# Changes to a minibinder against a Knr4/Smi1-like protein

The target is a Knr4/Smi1-like domain-containing protein from Flavobacteriales.

Target sequence: MSFINTILSKYKCIKRTEKLDFNFKAIEDKIGFELPQDYKDYSIEYDEHEGFIGEEFIRLWSPENLIDWNTDYQIFENLPKTIAIGDNGNGEFIGIQFIENGNYEIILSTYIDLDPEFNIEIGKSFTDFIERLSQGKTWFNEK

Starting binder sequence: MTRFEKRFERFKKVFKDNSDMLDEVKELYEEYKNDRRKFYRKVFQLAGEVRTPLEFIKELRKQ

Structure prediction before any mutation:
């Protein structure tokens, strides 16, 4: 059993009845990099989430909404190599930021003022992000 | 004028036709000018009383 599935079950994340039949190519063509495999595996196995994981309230969006919502909030237009995958209900988005050579980070940033200066690293991978939350990590651990 | 001060001018313009909210934005700026993340969270909460998040973001972009 995957360790992340244990965490997701503990916090009542809802598994889809069947894996989502979704083609990430349109998203990946739009953003110019491949989405992390652990995120893609999560997003087709689990329904969208709204609730606490650890001490933080988060929403994780269905991949079906990613293009439209990133476009509407102008994240694609204003932040290079960045895609939002969720939010905290308080004016901040949770995103994937491509670095280089297949490396990426999970970030928290404000969508009120789209500026990379506000980016906070909250995971070295999607798995790591979920693990940190399960350990009680908060968003104010800046590097 | 600093970059943050320039952005604060945009927020004031978004609320210019609502003097009570404009006063609240100014008070928030003075209280949280050294903590931009908290300022933006508070302004987001204030804007939510009268606007959806997308409406607020679009209005900010016009300034």
């Amino acid at each position: 059993m995957s360790f992340i599935n244990t965490i997701l079950s503990k916090y009542k994340c809802i598994k889809r009845t069947e894996k989502l039949d979704f083609n990430f190519k349109a998203i990946e063509d739009k953003i110019g990099f491949e989405l992390p495999q652990d995120y893609k595996d999560y997003s087709i196995e689990y329904d969208e989430h709204e609730g606490f994981i650890g001490e933080e309230f988060i929403r994780l969006w269905s991949p079906e909404n990613l293009i439209d919502w990133n476009t509407d909030y102008q994240i694609f237009e204003n932040l290079p190599k960045t895609i939002a995958i969720g939010d905290n209900g308080n004016g901040e988005f949770i995103g994937i930021q491509f670095i280089e050579n297949g490396n990426y980070e999970i970030i928290l940033s404000t969508y009120i003022d789209l500026d990379p200066e506000f980016n906070i690293e909250i995971g070295k991978s999607f798995t790591d992000f979920i693990e940190r939350l399960s350990q009680g990590k908060t968003w104010f651990n800046e590097k | 004028m600093t970059r943050f001060e320039k952005r604060f001018e945009r927020f004031k313009k978004v609320f210019k036709d609502n003097s009570d909210m404009l006063d609240e934005v100014k008070e928030l700026y003075e209280e949280y000018k050294n903590d931009r993340r908290k300022f933006y969270r508070k302004v987001f909460q204030l804007a939510g009383e009268v606007r959806t998040p997308l409406e607020f973001i679009k209005e900010l972009r016009k300034q």

Every structure and outcome here comes from a computed prediction, not from a measurement.

## Design 1: R51Y

Would R51Y tighten or loosen the starting binder's predicted grip on the target?

Result: Tighten it, and this design becomes the incumbent, the best so far. Binder position 51 lies in a loop, where neither arginine nor tyrosine keeps up any contact with the target. Elsewhere, binder Arg36 gains a salt bridge to target Asp115, but no direct contact explains the improvement.

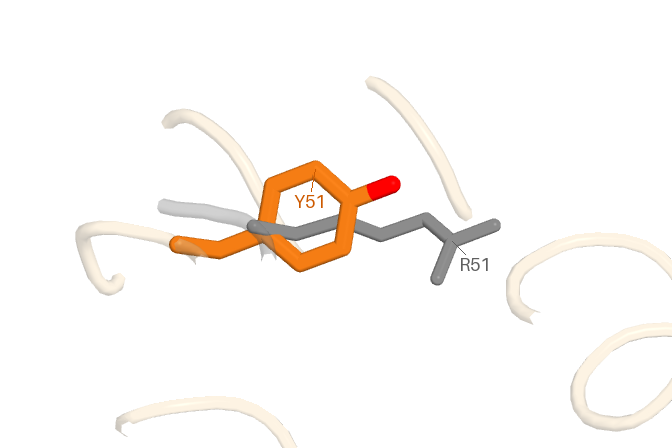
R51Y, with the old side chain gray and the new one orange; target residues, blue in close-ups, are too distant to be drawn here. Only one of the repeated predictions is pictured each time, with dashes for its possible hydrogen bonds; the text counts only contacts that most of the models share.

## Design 2: R41D+F44V+F56Y

Is R41D+F44V+F56Y predicted to be an improvement on the incumbent?

Result: No, a large step backward, with no reliable placement on the target. In the incumbent's helix 3, Arg41 pairs with target Glu92, and Phe44 rests against target Asn90, Gly91, Tyr111 and Ile112. In helix 4, Phe56 also meets Ile112. Aspartate may repel Glu92 and valine may leave a gap, but the three effects cannot be separated.

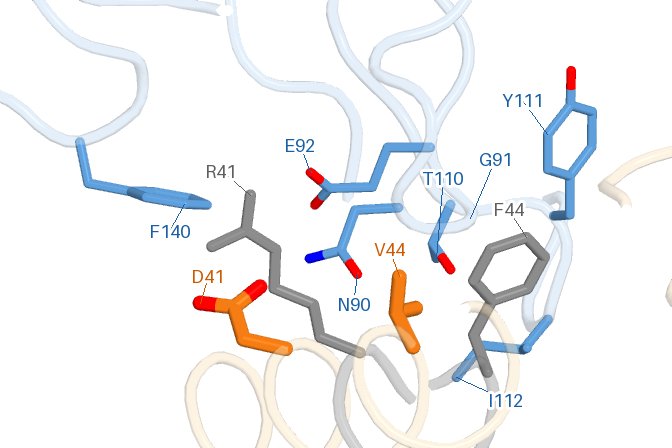
F44V and R41D, with target residues including Asn90, Glu92, Tyr111, Ile112 and Phe140.

## Design 3: F56I

Does F56I compromise predicted recognition of the target?

Result: Yes, severely. Binder Phe56 lies against target Ile112, and with isoleucine there the complex cannot be modelled with confidence. Hydrophobicity alone is evidently not enough. A side chain that branches next to the backbone may fit helix 4 poorly and fail to fill the ring's place.

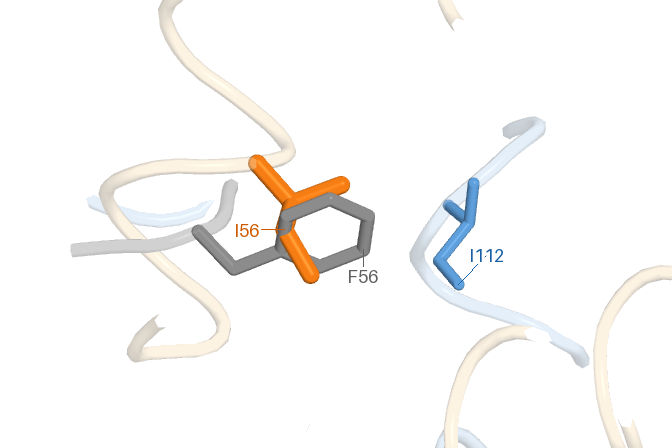
F56I beside target Ile112.

## Design 4: R41P

Is the R41P design expected to be worse at binding than the incumbent?

Result: Yes, worse. Binder Arg41 forms a salt bridge with target Glu92 and leans on target Phe140, whereas proline reaches only target Asn90. Binder Arg3 and Arg36 also lose salt bridges to target aspartates, though Arg3 gains one to Glu117. The lost charge and proline's strain on helix 3 are both plausible causes.

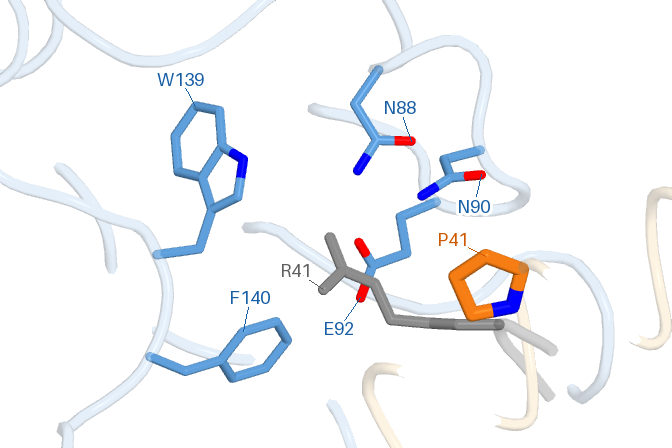
R41P, with target Asn88, Asn90, Glu92, Trp139 and Phe140.

## Design 5: R37I+Y40V+R61F

Is R37I+Y40V+R61F predicted to make the binder stickier toward the target?

Result: No, far less sticky, and no dependable bound arrangement emerges. In the incumbent, Arg37 hydrogen-bonds to the backbone of target Phe118, Tyr40 to target Asp113, and Arg61 to target Gln74 and the backbones of Tyr73 and Tyr111. None of the nonpolar replacements can make those side-chain bonds, which may explain their joint cost.

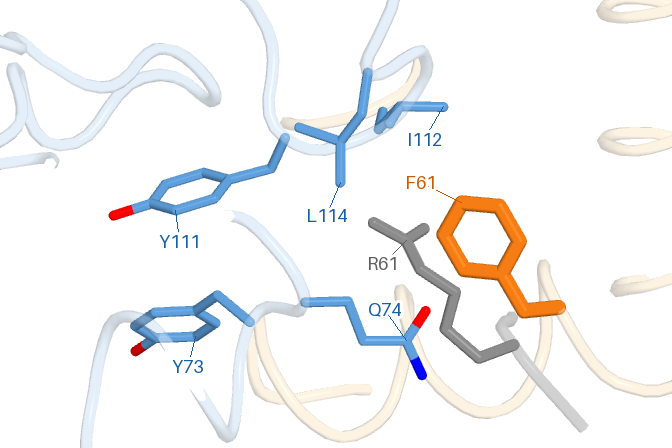
R61F, with target Tyr73, Gln74, Tyr111, Ile112 and Leu114.

## Design 6: R37A+F44Q+L54Y

Would R37A+F44Q+L54Y tighten or loosen the modelled grip?

Result: Loosen it greatly, leaving the binder's position uncertain. Alanine removes binder Arg37's reach to target Phe118 and Ile120. Glutamine puts a polar group where binder Phe44 covers target Tyr111 and Ile112, and tyrosine adds bulk where binder Leu54 meets target Asp72 and Tyr73. Any of these could contribute.

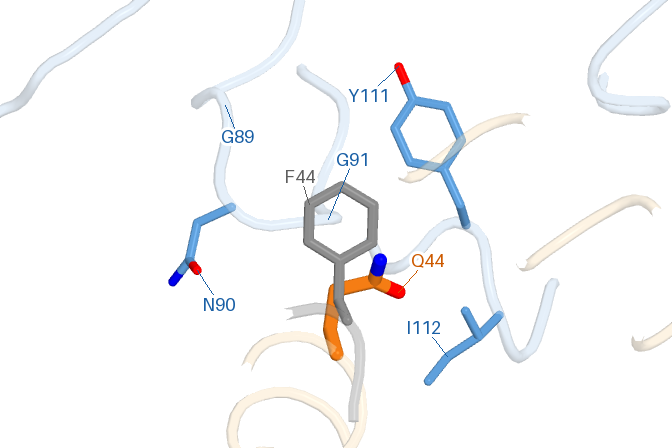
F44Q, with target Gly89, Asn90, Gly91, Tyr111 and Ile112.

## Design 7: R3D+R36H+F44L

Is R3D+R36H+F44L predicted to compromise recognition of the target?

Result: Yes, badly, and no trustworthy complex is found. The incumbent's Arg3, in helix 1, and Arg36, in helix 3, both pair with target Asp113 and Asp115, and Arg36 also reaches Glu117. Aspartate and a mostly neutral histidine probably suit this acidic loop poorly. The simultaneous loss of binder Phe44's ring prevents blaming charge alone.

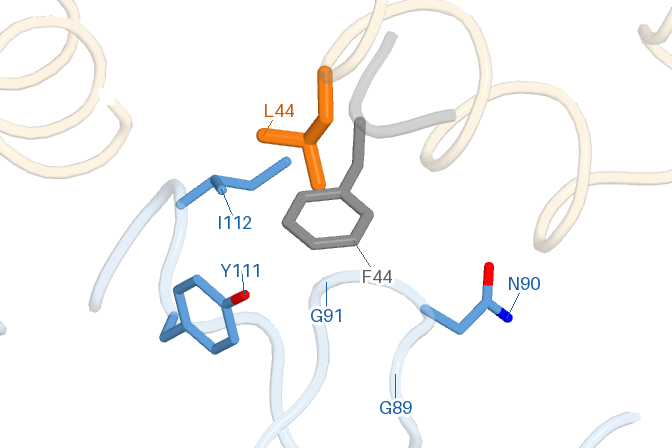
F44L, with target Gly89, Asn90, Gly91, Tyr111 and Ile112.

## Design 8: R7I+R36K

Is the R7I+R36K design predicted to bind worse than the incumbent?

Result: No, it is far better, and both changes join R51Y in the new incumbent. Binder Ile7, in helix 1, still touches target Asp113, without arginine's salt bridge. Binder Lys36 keeps target Glu117 and Phe118 but gives up Asp113 and Asp115. Binder Arg37 shifts its hydrogen bond from the backbone of target Phe118 to that of Glu117.

Fewer salt bridges can thus accompany a better prediction. Perhaps the arginines were crowded around Asp113, though neither change is tested alone.

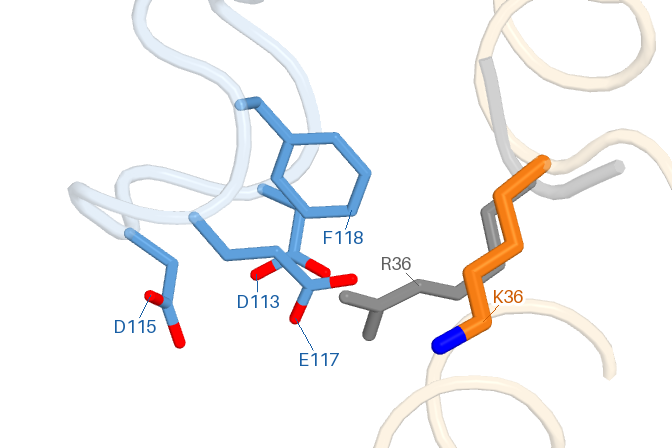
R36K, with target Asp113, Asp115, Glu117 and Phe118.

## Design 9: F56A

Is F56A expected to make the binder stickier?

Result: No, less sticky. The incumbent's Phe56 only grazes target Ile112, and alanine makes no lasting contact. Packing also disappears between binder Ile57 and target Ile112, binder Arg3 and target Asp113, and binder Arg41 and target Glu92. Together with F56I, this suggests that the ring helps hold the binder in shape.

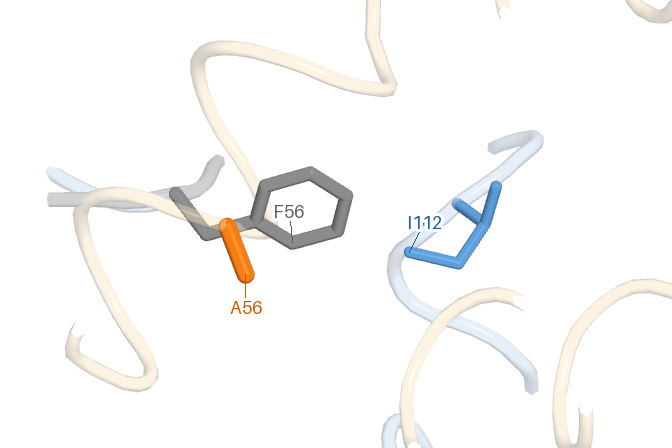
F56A beside target Ile112.

## Design 10: Y40Q

Would Y40Q tighten or loosen the computed grip?

Result: Loosen it greatly. Binder Tyr40, in helix 3, nestles against target Ile112, Asp113 and Phe118 and hydrogen-bonds to Asp113. Glutamine keeps only Ile112 of these and bonds to target Thr110 instead. This lone change suggests that the site favors a broad ring with a polar tip.

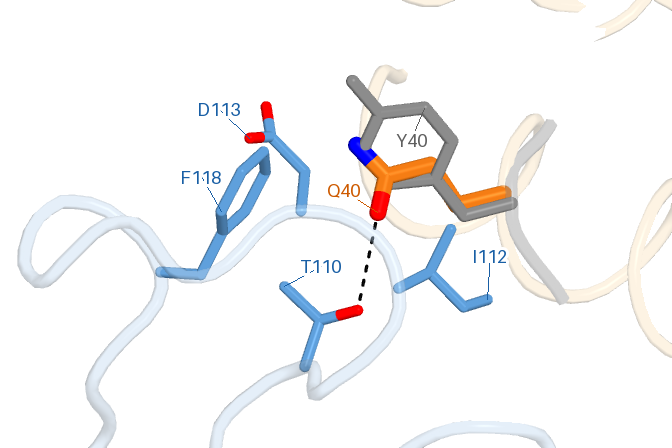
Y40Q, with target Thr110, Ile112, Asp113 and Phe118.

## Design 11: I7M+V25L+Q45N

Is I7M+V25L+Q45N predicted to improve on the incumbent?

Result: Yes, an improvement, and all three changes are carried forward. Binder Met7 touches target Asp113 as isoleucine does, and binder position 25, in helix 2, stays clear of the target. Binder Asn45 loses glutamine's hydrogen bond to target Asn90, merely brushing it and Gly89. Elsewhere, binder Arg3 gains a bond to the backbone of target Leu114, and binder Lys38 settles against target Glu142. The benefit may be indirect, and no single change can claim it.

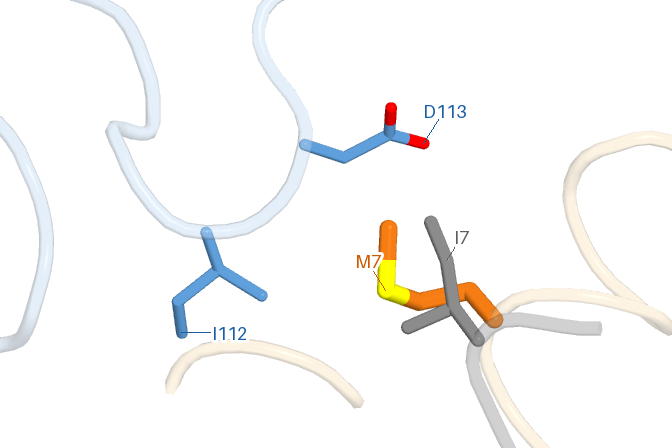
I7M, with target Ile112 and Asp113.

## Design 12: N45H+V50S+I57F

Does N45H+V50S+I57F compromise modelled recognition?

Result: Yes, recognition is compromised. Binder His45 restores a hydrogen bond to target Asn90, and binder position 50 stays off the interface. Binder Phe57 meets target Tyr73, Tyr111 and Ile112, just as isoleucine does. However, binder Phe44 loses target Tyr111, and binder Arg61 loses the backbone of target Tyr73. The larger ring may displace its neighbors, though the other changes could also be responsible.

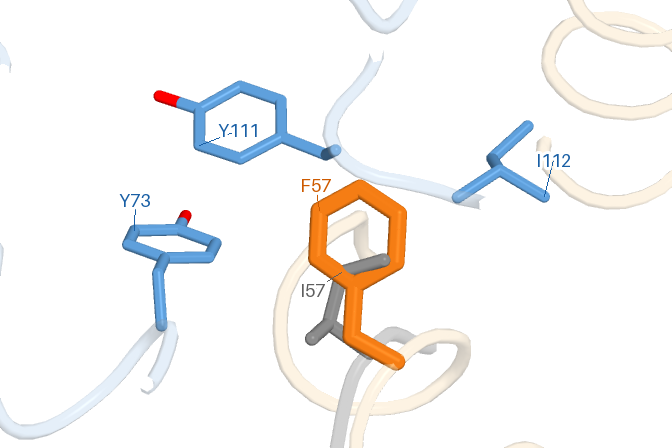
I57F, with target Tyr73, Tyr111 and Ile112.

## Design 13: M7R+N45K

Is the M7R+N45K design expected to bind worse than the incumbent?

Result: Yes, far worse. Binder Arg7 regains its salt bridge to target Asp113, while binder Lys45 finds no stable partner. Binder Arg61 loses its bonds to the backbones of target Tyr111 and Ile112, and binder Lys38 its packing against target Glu142. As in design 8, the version without Arg7 fares much better, but a second change again clouds the cause.

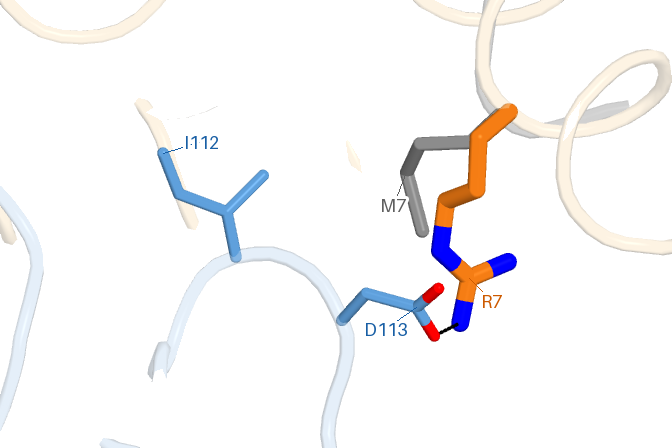
M7R, with target Ile112 and Asp113.

## Design 14: F11Y+Y40R+R61A

Is F11Y+Y40R+R61A predicted to make the binder stickier?

Result: No, far less sticky. Binder Tyr11, in helix 1, adds a hydrogen bond to the backbone of target Ile112. However, binder Arg40 lacks tyrosine's bond to target Asp113, and binder Ala61 gives up all of arginine's backbone bonds, only skimming target Gln74. Binder Lys36 also lets go of target Glu117 and Phe118. These losses probably outweigh the new contacts.

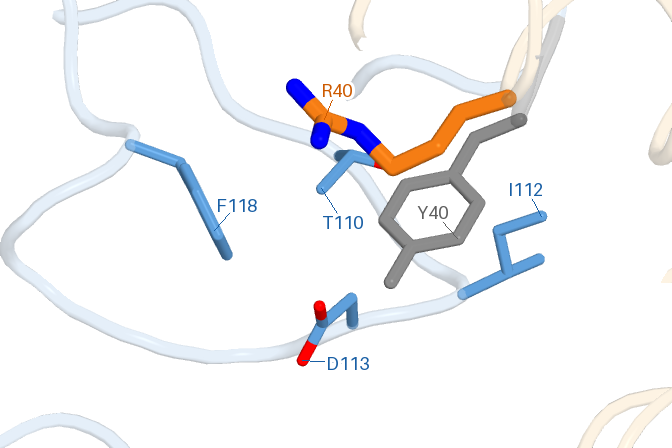
Y40R, with target Thr110, Ile112, Asp113 and Phe118.

## Design 15: R37P+L60F

Would R37P+L60F tighten or loosen the predicted grip?

Result: Loosen it. Binder Phe60, in helix 4, meets target Ile112 more fully than leucine does. Binder Pro37 keeps target Phe118 but loses Ile120, Phe140 and the bond to Glu117's backbone, and neighboring binder Lys36 loses its salt bridge. Proline's short reach or its effect on helix 3 may be responsible, although Phe60 cannot be cleared.

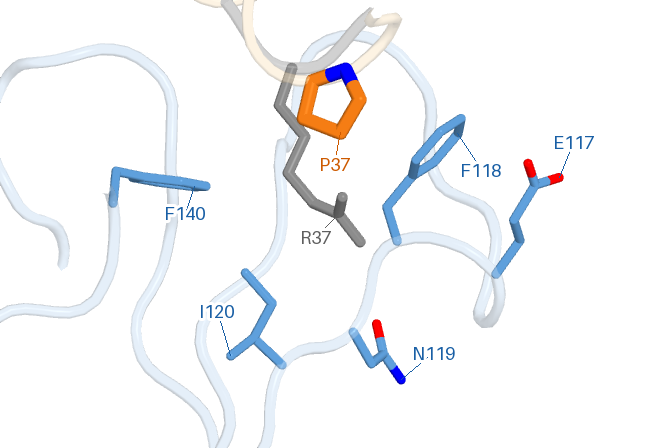
R37P, with target Glu117, Phe118, Asn119, Ile120 and Phe140.

## Design 16: K38D+L60Y

Is K38D+L60Y predicted to be an improvement on the incumbent?

Result: No, a large step backward. Binder Lys38, in helix 3, forms a salt bridge with target Glu142 that aspartate cannot make. Binder Tyr60 packs against target Ile112 and Asp113 and hydrogen-bonds to the latter, while binder Met7 loses Asp113 and binder Arg3 loses target Leu114. Charge reversal, crowding at the loop, or both may explain the drop.

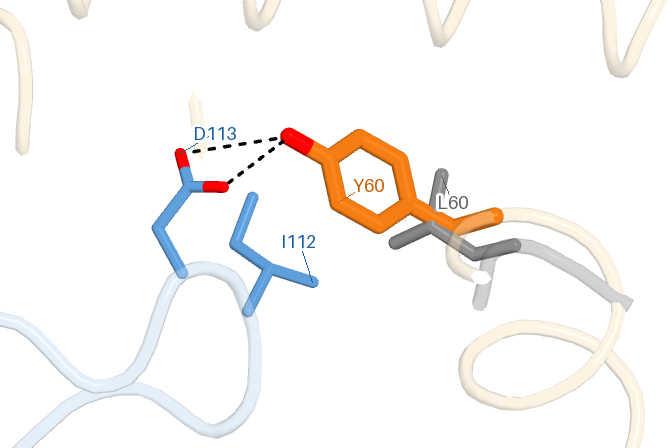
L60Y, with target Ile112 and Asp113.

## R7M+V25L+R36K+Q45N+R51Y

Design 11 is the best overall. It combines the changes kept from designs 1, 8 and 11, has a confidently modelled interface, and is predicted to bind far better than the start.

Final binder sequence: MTRFEKMFERFKKVFKDNSDMLDELKELYEEYKNDKRKFYRKVFNLAGEVYTPLEFIKELRKQ

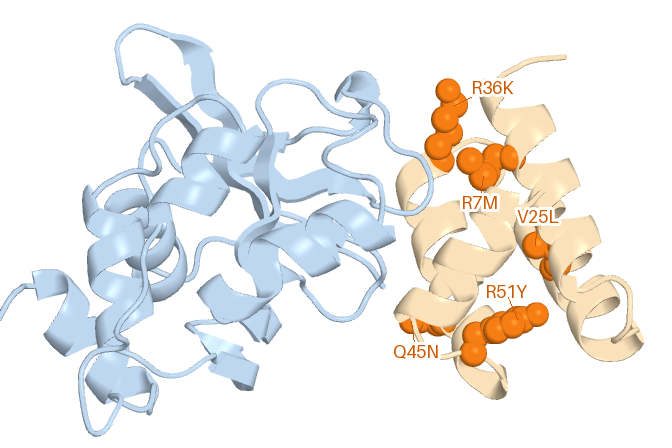
The whole final complex, with the target pale blue, the binder pale orange and the side chains that differ from the start as orange spheres.

## What this target wants from a binder

The predictions favor a hydrophobic cluster around target Ile112, built from binder Phe11, Tyr40, Phe44, Phe56 and Ile57. Single changes support tyrosine at 40 and phenylalanine at 56. The case for the others rests on contacts and combined changes.

Around that cluster, they favor long, positive side chains. Binder Arg3 pairs with target Asp113 and Asp115, Lys36 with target Glu117, Lys38 with target Glu142, and Arg41 with target Glu92 and Glu142. Binder Arg37 and Arg61 hydrogen-bond to the target's backbone, while binder Leu54 adds nonpolar packing against target Asp72 and Tyr73. More positive charge is not always favored, since the better designs carry methionine or isoleucine at binder position 7.

The predictions disfavor proline at binder positions 37 and 41, aspartate facing the target's acidic residues, removal of the rings at 40, 44 or 56, and replacement of Arg61. Designs with new aromatic bulk at 54, 57 or 60 also fare worse. Most of these warnings come from combined changes, so they are less certain than those against Y40Q, R41P, F56I and F56A.